# DUF4936 domain-containing protein: minibinder notes

An aspartate partway along a target helix gives this site its character: it is an acid with greasy neighbours, within reach of both a positive charge and an aromatic ring. The target is a bacterial DUF4936 domain-containing protein, and the binder is a helical minibinder of 93 residues. All structures and outcomes here were computed by a structure prediction model, not measured, and real binding may differ.

Target sequence: MPDSDTSLTSRGQKTAFIWYHADAQLIDVLQTWVGQMGQTLNIPSRLMVRSQPERTTFMEIYEASGSIGLEDILESIERNAAKQPWFAQLQSSRKAEIFVEVQAQATPSAS

Starting binder sequence: MSSMEEQSELKEELFKLLEKDYEGLEKFIRELRREAKKAKDWDEIQVYFITFAALLNAVEEKLKEENSEELRRIKRLVERVIREVKRRRRRLQ

Predicted structure:
Amino acid sequence: MPDSDTSLTSRGQKTAFIWYHADAQLIDVLQTWVGQMGQTLNIPSRLMVRSQPERTTFMEIYEASGSIGLEDILESIERNAAKQPWFAQLQSSRKAEIFVEVQAQATPSAS
Amino acid sequence: MSSMEEQSELKEELFKLLEKDYEGLEKFIRELRREAKKAKDWDEIQVYFITFAALLNAVEEKLKEENSEELRRIKRLVERVIREVKRRRRRLQ
Repeated sequence: MPDSDTSLTSRGQKTAFIWYHADAQLIDVLQTWVGQMGQTLNIPSRLMVRSQPERTTFMEIYEASGSIGLEDILESIERNAAKQPWFAQLQSSRKAEIFVEVQAQATPSAS
Repeated sequence: MSSMEEQSELKEELFKLLEKDYEGLEKFIRELRREAKKAKDWDEIQVYFITFAALLNAVEEKLKEENSEELRRIKRLVERVIREVKRRRRRLQ
């Protein structure tokens, strides 16, 4: 976990990244999973993938700009992930990290 | 009814009320608060947590467009319910 949020206001966009390794065959089911979680939580979500010769890495991305903490939401996401049929097919644990966006200049309106 | 279907129905009704009927919304939130106290395990209380978290996000987005006393009161109520639900979830774990 980065230490950047000890001195930052809570106004910054917070983003949760959850990454793990799994077979590339899981792309469609994981895309559906991430979309369903975003809809359920009413937050933007997306899935990114990186393919390498020896393994494929997935990254789930969840964004929150409100007062509800992503840490509390992550507990819900991870508990639900553990119940999914694809969970046993993962090739690593799911690793969660939360980042706060650093503002370099005046920010456009939040979307 | 499964927990996902139940959550979807609760969210839809809450969001409909948020659009047009703050008095009804507050009443329904208080009803759900009472129902959440009946949850017997983590999975049941979880339905309420994710539902109210989604509602809080929607309320905060609407406050950017409309800064009304009623909506601010609703936000405080939702925040209180979330704290109660989080506390119960910890005890049921």

That aspartate is the target's D72. Its helix also presents E75, S76, R79 and K83, while a second helix and the loop after it offer T40, L41 and N42, and I68 lies in another loop. In the starting model, binder helix 3 ran through the middle of the site: W42 lay against E75 and R79, D43 paired with K83, F49 met D72, and L56 met I68. From helix 4, K86 and R89 reached D72 and E75. Helix 1 contributed Q7, K11 and F15 near T40, Q39 and N42.

## Step 1: F15Y/I82D

With F15Y/I82D, the binder was predicted to bind the target far worse than the incumbent, which was kept. F15 on helix 1 had packed on the target's N42, and I82 on helix 4 on its I68. The new model was too uncertain to show replacement contacts. A charged aspartate probably suits the greasy I68 poorly, but the two mutations were not separated.

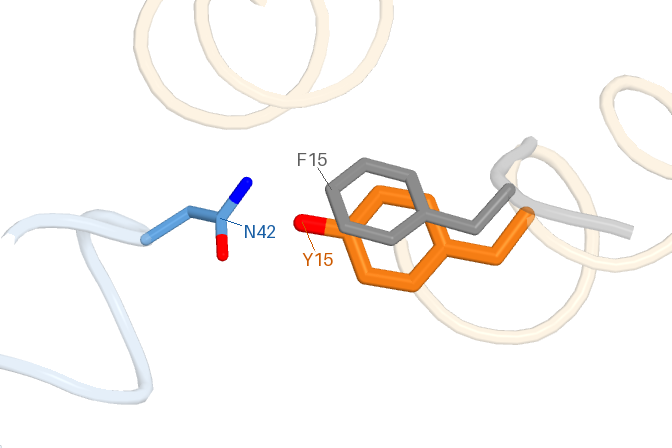
F15Y near the target's N42, with the old side chain in gray, the new one in orange and the target in blue. In every panel, a dashed line is a polar contact in that particular model; the text goes by what most predictions agree on, which may be fewer bonds.

## Step 2: D43T

Once D43T was introduced, the predicted interaction weakened greatly, and the incumbent stayed. D43, on helix 3, had formed a salt bridge with the target's K83. Threonine carries no charge, so it could not replace that pairing, which is the likely reason for the drop. The model gave no dependable position for the new side chain.

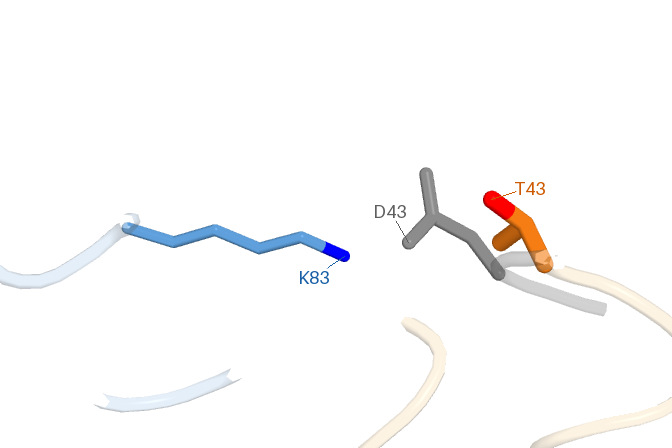
D43T beside the target's K83.

## Step 3: W42D/D43W

Against the target, the W42D/D43W form was predicted to perform far worse than the incumbent, so neither mutation was kept. W42 had packed on the target's E75 and R79, and its helix 3 neighbour D43 had paired with K83. The swap removed the acid from position 43, plausibly costing the charge pairing. No reliable new contacts could be read, and the shares of the two mutations remain unknown.

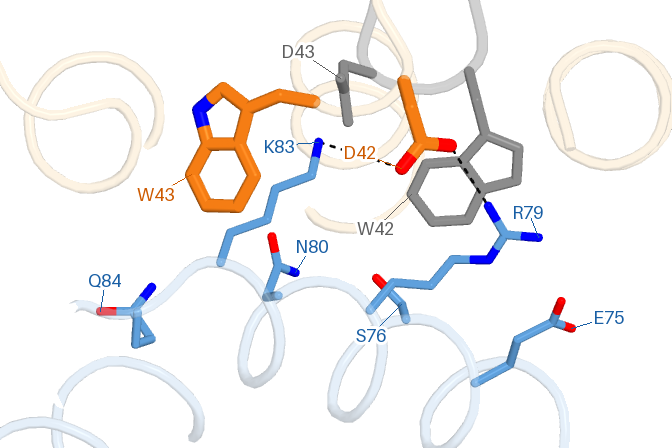
W42D/D43W with the target's E75, S76, R79, N80, K83 and Q84.

## Step 4: K64I

Predicted engagement of the target by the K64I variant waned, and the incumbent was retained. K64, on helix 3, had only grazed the target's S65. The mutation replaced a long, charged side chain with a greasy one, but so slight a starting contact does not explain the loss. The new arrangement was not predicted confidently.

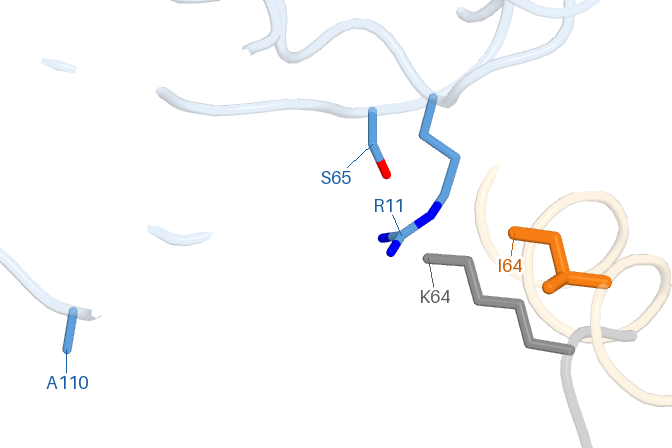
K64I with the target's R11, S65 and A110.

## Step 5: W42F/K86R

Predicted binding verdict, W42F/K86R in the binder: much worsened, with the incumbent unchanged. W42 had packed on the target's E75 and R79; K86, on helix 4, had packed on D72 and formed a salt bridge with it. Phenylalanine is smaller than tryptophan, which may have cost contact, whereas arginine keeps the positive charge. The pair was tried together and its model was unreliable, so neither can be blamed alone.

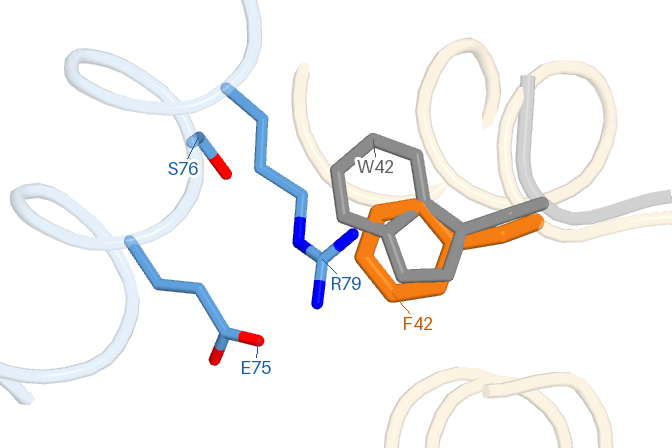
W42F with the target's E75, S76 and R79.

## Step 6: L56F

With L56F, the binder was predicted to bind the target about as well as before, and the incumbent was left as it was. L56 on helix 3 had packed on the target's I68, and F56 did the same. Elsewhere, binder R89 gained a hydrogen bond to the backbone of D72, while E60 lost its hydrogen bonds to S67. Both side chains are greasy, which probably explains the similar result.

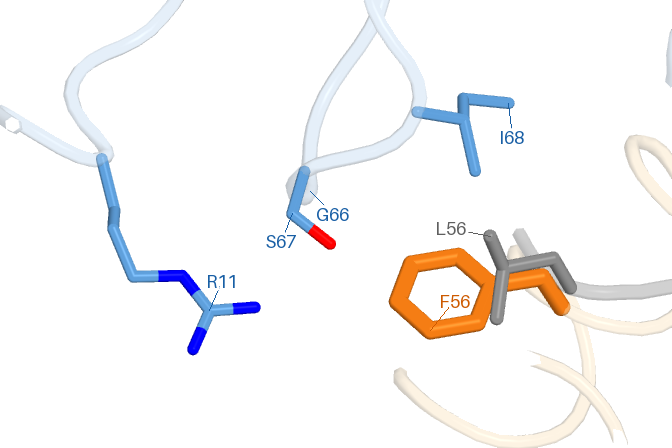
L56F with the target's R11, G66, S67 and I68.

## Step 7: E61R

Once E61R was introduced, the predicted interaction strengthened, and this variant became the new incumbent. E61, on helix 3, had brushed the target's S65; R61 brushed N42 instead. The charge had been reversed and the side chain lengthened, but these faint contacts do not account for the gain.

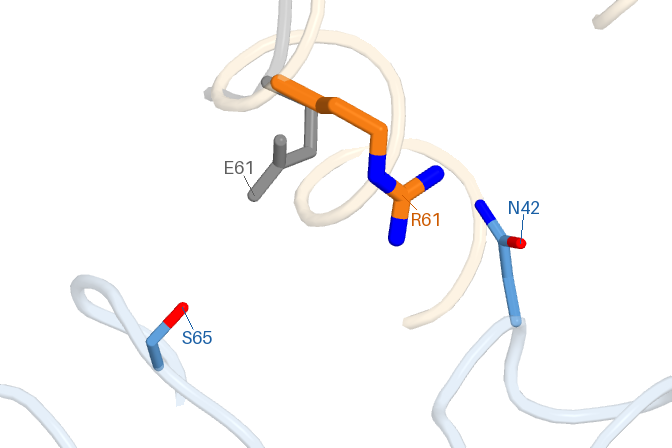
E61R with the target's N42 and S65.

## Step 8: A54G

Against the target, the A54G form was predicted to perform worse than the incumbent, which was kept. A54, on helix 3, had packed on the target's L41, and its backbone had made a hydrogen bond to N42. G54 retained only light contact with T40, L41 and N42, although binder K11 gained packing on Q39. The missing methyl group probably left less to press on L41.

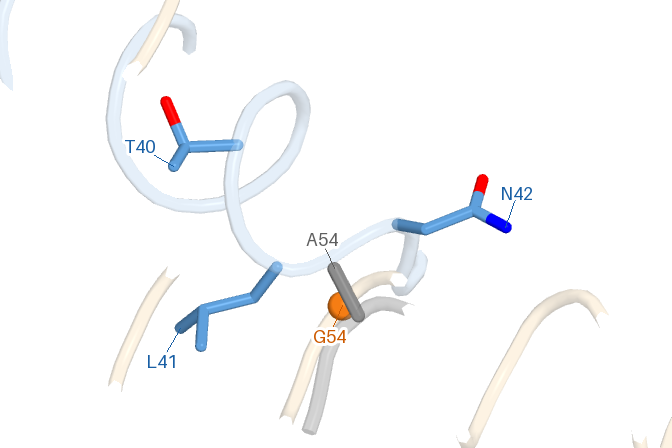
A54G with the target's T40, L41 and N42.

## Step 9: R89N

Predicted engagement of the target by the R89N variant waned, so R89 was kept. From helix 4, this arginine had formed salt bridges with the target's D72 and E75 and a hydrogen bond to S76. N89 merely touched E75, and binder Q46 lost its packing on S76. Asparagine is shorter and uncharged, a likely reason for the weaker prediction.

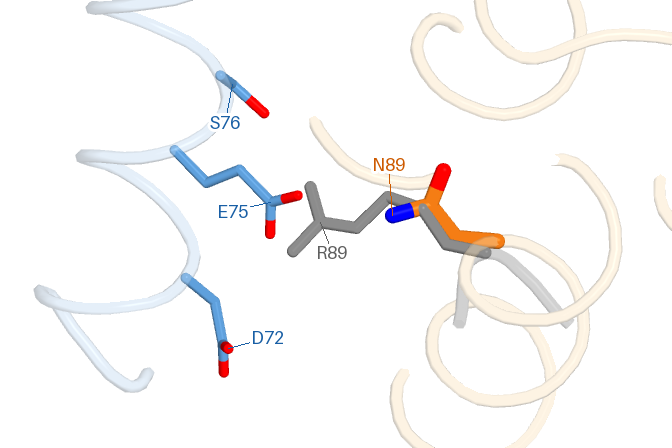
R89N with the target's D72, E75 and S76.

## Step 10: R89L/Q93M

Predicted binding verdict, R89L/Q93M in the binder: worsened, with neither mutation carried forward. L89 held no steady contact where R89 had paired with the target's D72 and E75 and bonded to S76. At the binder's end, M93 lightly touched E75 and R79, much as Q93 had. Binder N57 gained packing on I68, while Q46 lost its packing on S76. Leucine's lack of charge may have mattered, though the mutations came together.

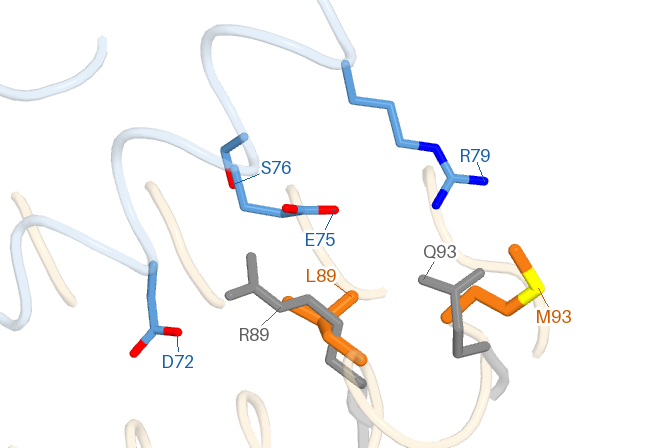
R89L/Q93M with the target's D72, E75, S76 and R79.

## Step 11: F49G/K86H

With F49G/K86H, the binder was predicted to bind the target far worse, and the incumbent stayed. F49 on helix 3 had packed on the target's D72 and I73, while K86 on helix 4 had packed on D72 and formed a salt bridge with it. Glycine has no side chain to fill the phenylalanine's place, a probable cost. The new model was not trustworthy in detail, and the pair's effects cannot be divided.

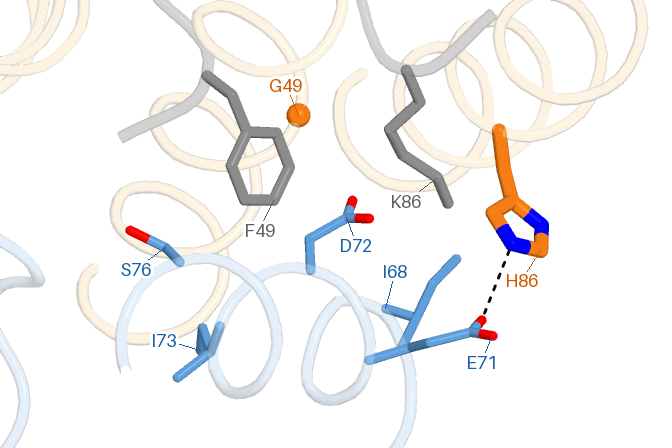
F49G/K86H with the target's I68, E71, D72, I73 and S76.

## Step 12: W42Y

Once W42Y was introduced, the predicted interaction weakened, and W42 was retained. Y42 still packed on the target's E75 and R79 and even gained a hydrogen bond to E75. Binder R89, however, lost its hydrogen bond to S76. Tyrosine's smaller ring system may cover this patch less well, despite the added polar contact.

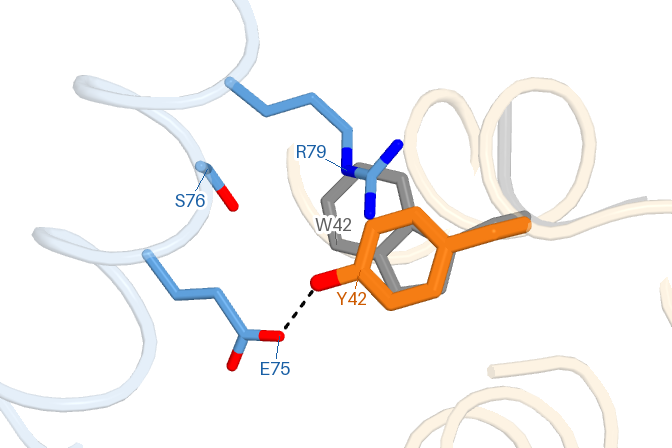
W42Y with the target's E75, S76 and R79.

## Step 13: L56F/R89M

Against the target, the L56F/R89M form was predicted to perform worse than the incumbent, which was kept. F56 packed on the target's I68 as L56 had. M89 only brushed S76, giving up R89's salt bridges with D72 and E75, and binder Q46 lost both its packing on S76 and its hydrogen bond to it. L56F alone had been roughly neutral in an earlier background, so the lost charge at 89 is the likelier cause, though not an isolated one.

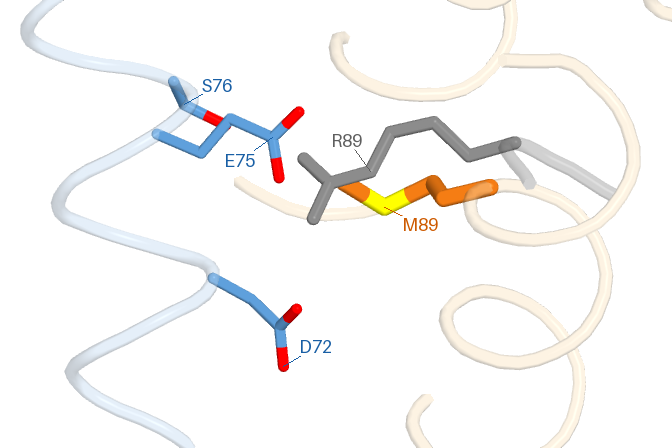
R89M with the target's D72, E75 and S76.

## Step 14: L56W/Q93R

Predicted engagement of the target by the L56W/Q93R variant intensified, and both mutations entered the new incumbent. On helix 3, L56 had packed on the target's I68; W56 covered S65, G66 and I68. R93 lightly touched R79, whereas Q93 had also touched E75. Binder E60 lost a hydrogen bond to S67. Tryptophan's larger surface may have helped, but the gain belongs to the pair.

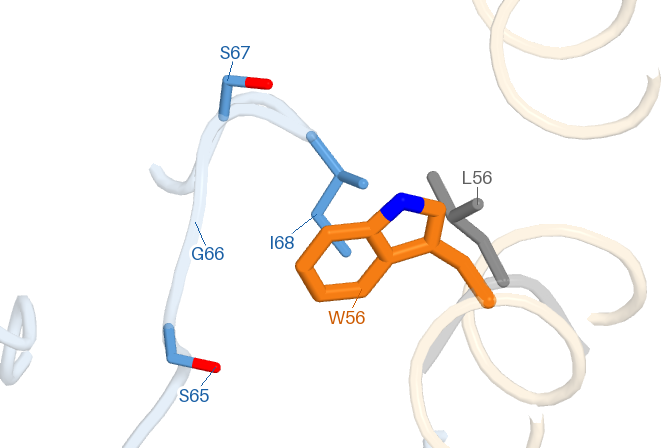
L56W with the target's S65, G66, S67 and I68.

## Step 15: W42E

Predicted binding verdict, W42E in the binder: much worsened, so W42 stayed. The tryptophan had packed on the target's E75 and R79 and hydrogen-bonded to E75. E42 formed a salt bridge with R79 but sat close to E75, an acid like itself. Binder D43 also paired with R79, yet A54 lost its backbone hydrogen bond to N42. Repulsion from E75 and the loss of the aromatic surface probably outweighed the new pairing.

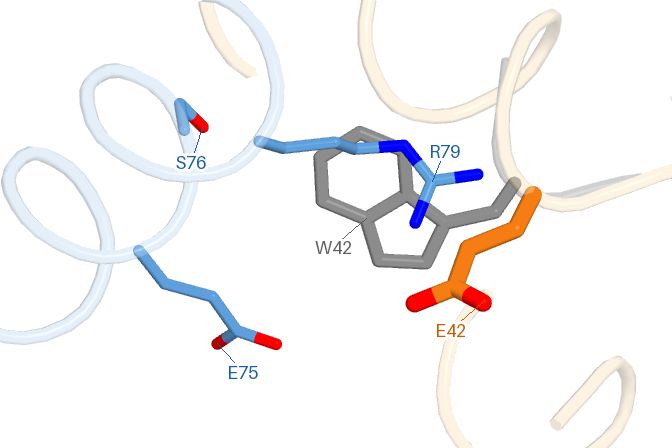
W42E with the target's E75, S76 and R79.

## Step 16: Q46E

With Q46E, the binder was predicted to bind the target better, and the variant became the incumbent. Q46, on helix 3, had packed on the target's S76 and hydrogen-bonded to it, and E46 kept both contacts. Binder M4 gained packing on M37, while R89 lost its salt bridge with E75. The unchanged contacts at 46 leave the improvement without a clear explanation.

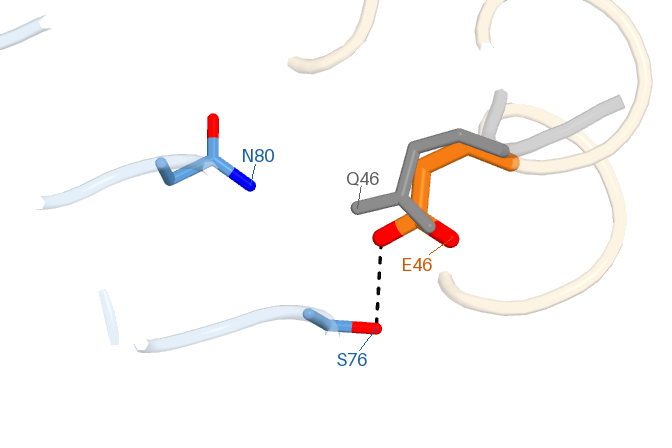
Q46E with the target's S76 and N80.

## Step 17: M4T

Once M4T was introduced, the predicted interaction weakened, and M4 was kept. On helix 1, M4 had packed on the target's M37, T40 and N80; T4 found no lasting contact. Binder Q7 and R61 also lost packing, on T40 and N42 respectively. Threonine is shorter and less greasy, so it probably could not fill methionine's place.

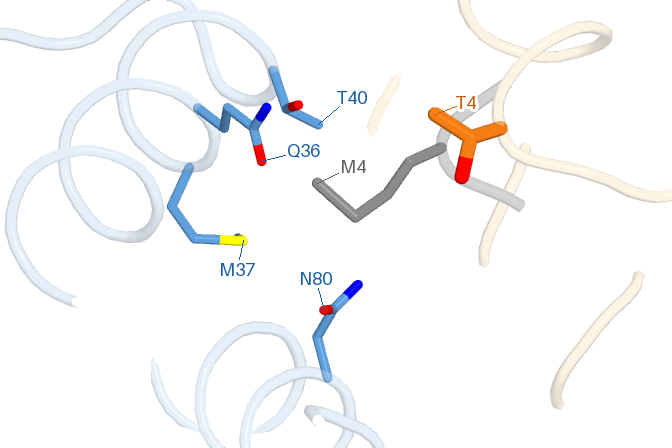
M4T with the target's Q36, M37, T40 and N80.

## Step 18: E46M/R93V

Against the target, the E46M/R93V form was predicted to perform far worse than the incumbent, which remained in place. E46 had packed on the target's S76 and hydrogen-bonded to it. R93, in the end loop, had paired with E75 despite lying near the like-charged R79. Both replacements are uncharged, so the lost R93 pairing may have contributed. The new contacts were unclear, and the mutations were not tested apart.

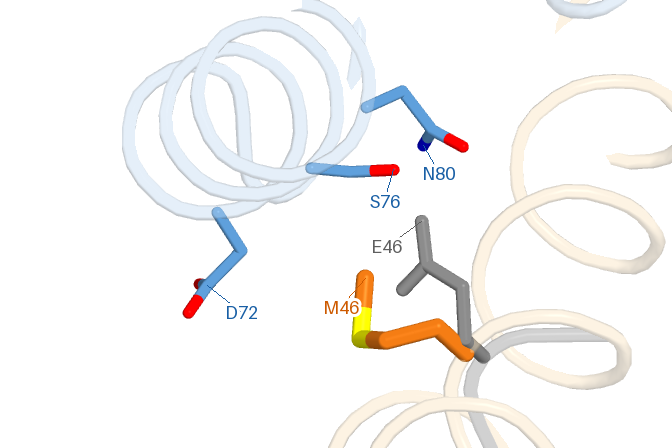
E46M with the target's D72, S76 and N80.

## Step 19: W56H/R89Y

Predicted engagement of the target by the W56H/R89Y variant waned sharply, and the incumbent was retained. W56 had packed on the target's S65 and I68, but H56 held no steady contact. Y89 packed on R79, replacing R89's salt bridge with D72 and hydrogen bond to S76. Binder E46 gained a salt bridge with R79, while W42 lost its packing on E75. Losing the positive charge at 89 plausibly hurt, but the two mutations were joined.

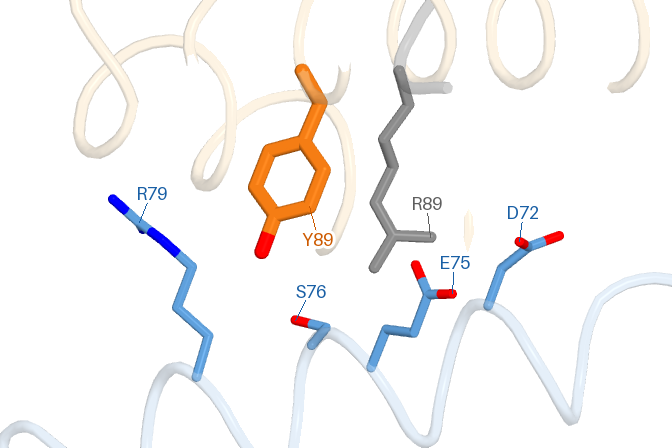
R89Y with the target's D72, E75, S76 and R79.

## The best design

The overall best was the incumbent from step 16, carrying Q46E/L56W/E61R/Q93R. It was predicted to bind far better than the starting design.

Final binder sequence: MSSMEEQSELKEELFKLLEKDYEGLEKFIRELRREAKKAKDWDEIEVYFITFAALWNAVERKLKEENSEELRRIKRLVERVIREVKRRRRRLR

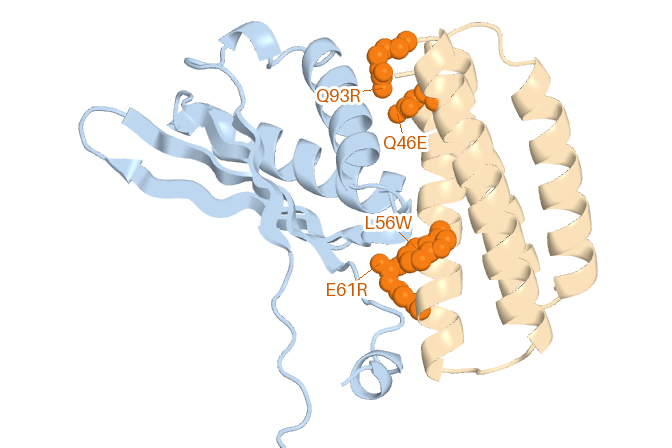
The whole final complex, with the target in pale blue, the binder in pale orange and the side chains changed from the start as orange spheres.

## What this target wants from a binder

The predictions favor a broad aromatic at binder position 42, against the target's E75 and R79. Tryptophan outperformed tyrosine and glutamate in single tests; an acid there is best avoided. Beside it, position 43 favors an acid for K83, since threonine alone was much worse.

Near D72, E75 and S76, position 89 favors arginine: asparagine alone was worse, and every other replacement tried there came in a losing pair. K86 also pairs with D72, and F49 packs around D72 and I73, but their replacements were never isolated.

Facing I68, position 56 accepts a greasy side chain. Leucine and phenylalanine were about equal, and tryptophan belonged to a winning pair. Polar replacements at 56 and 82 appeared only in losing pairs, so caution there is reasonable rather than proven. At 54, the small methyl of alanine is favored over glycine, and at 4, methionine over threonine.

Glutamate at 46 and arginine at 61 are favored for reasons the contacts leave unclear. Arginine at 93 remains tied to its partner mutations. Q7, K11 and N57 make hydrogen bonds to the target's backbone in the final model; they were never varied, so keeping them is a sensible default, not a tested rule.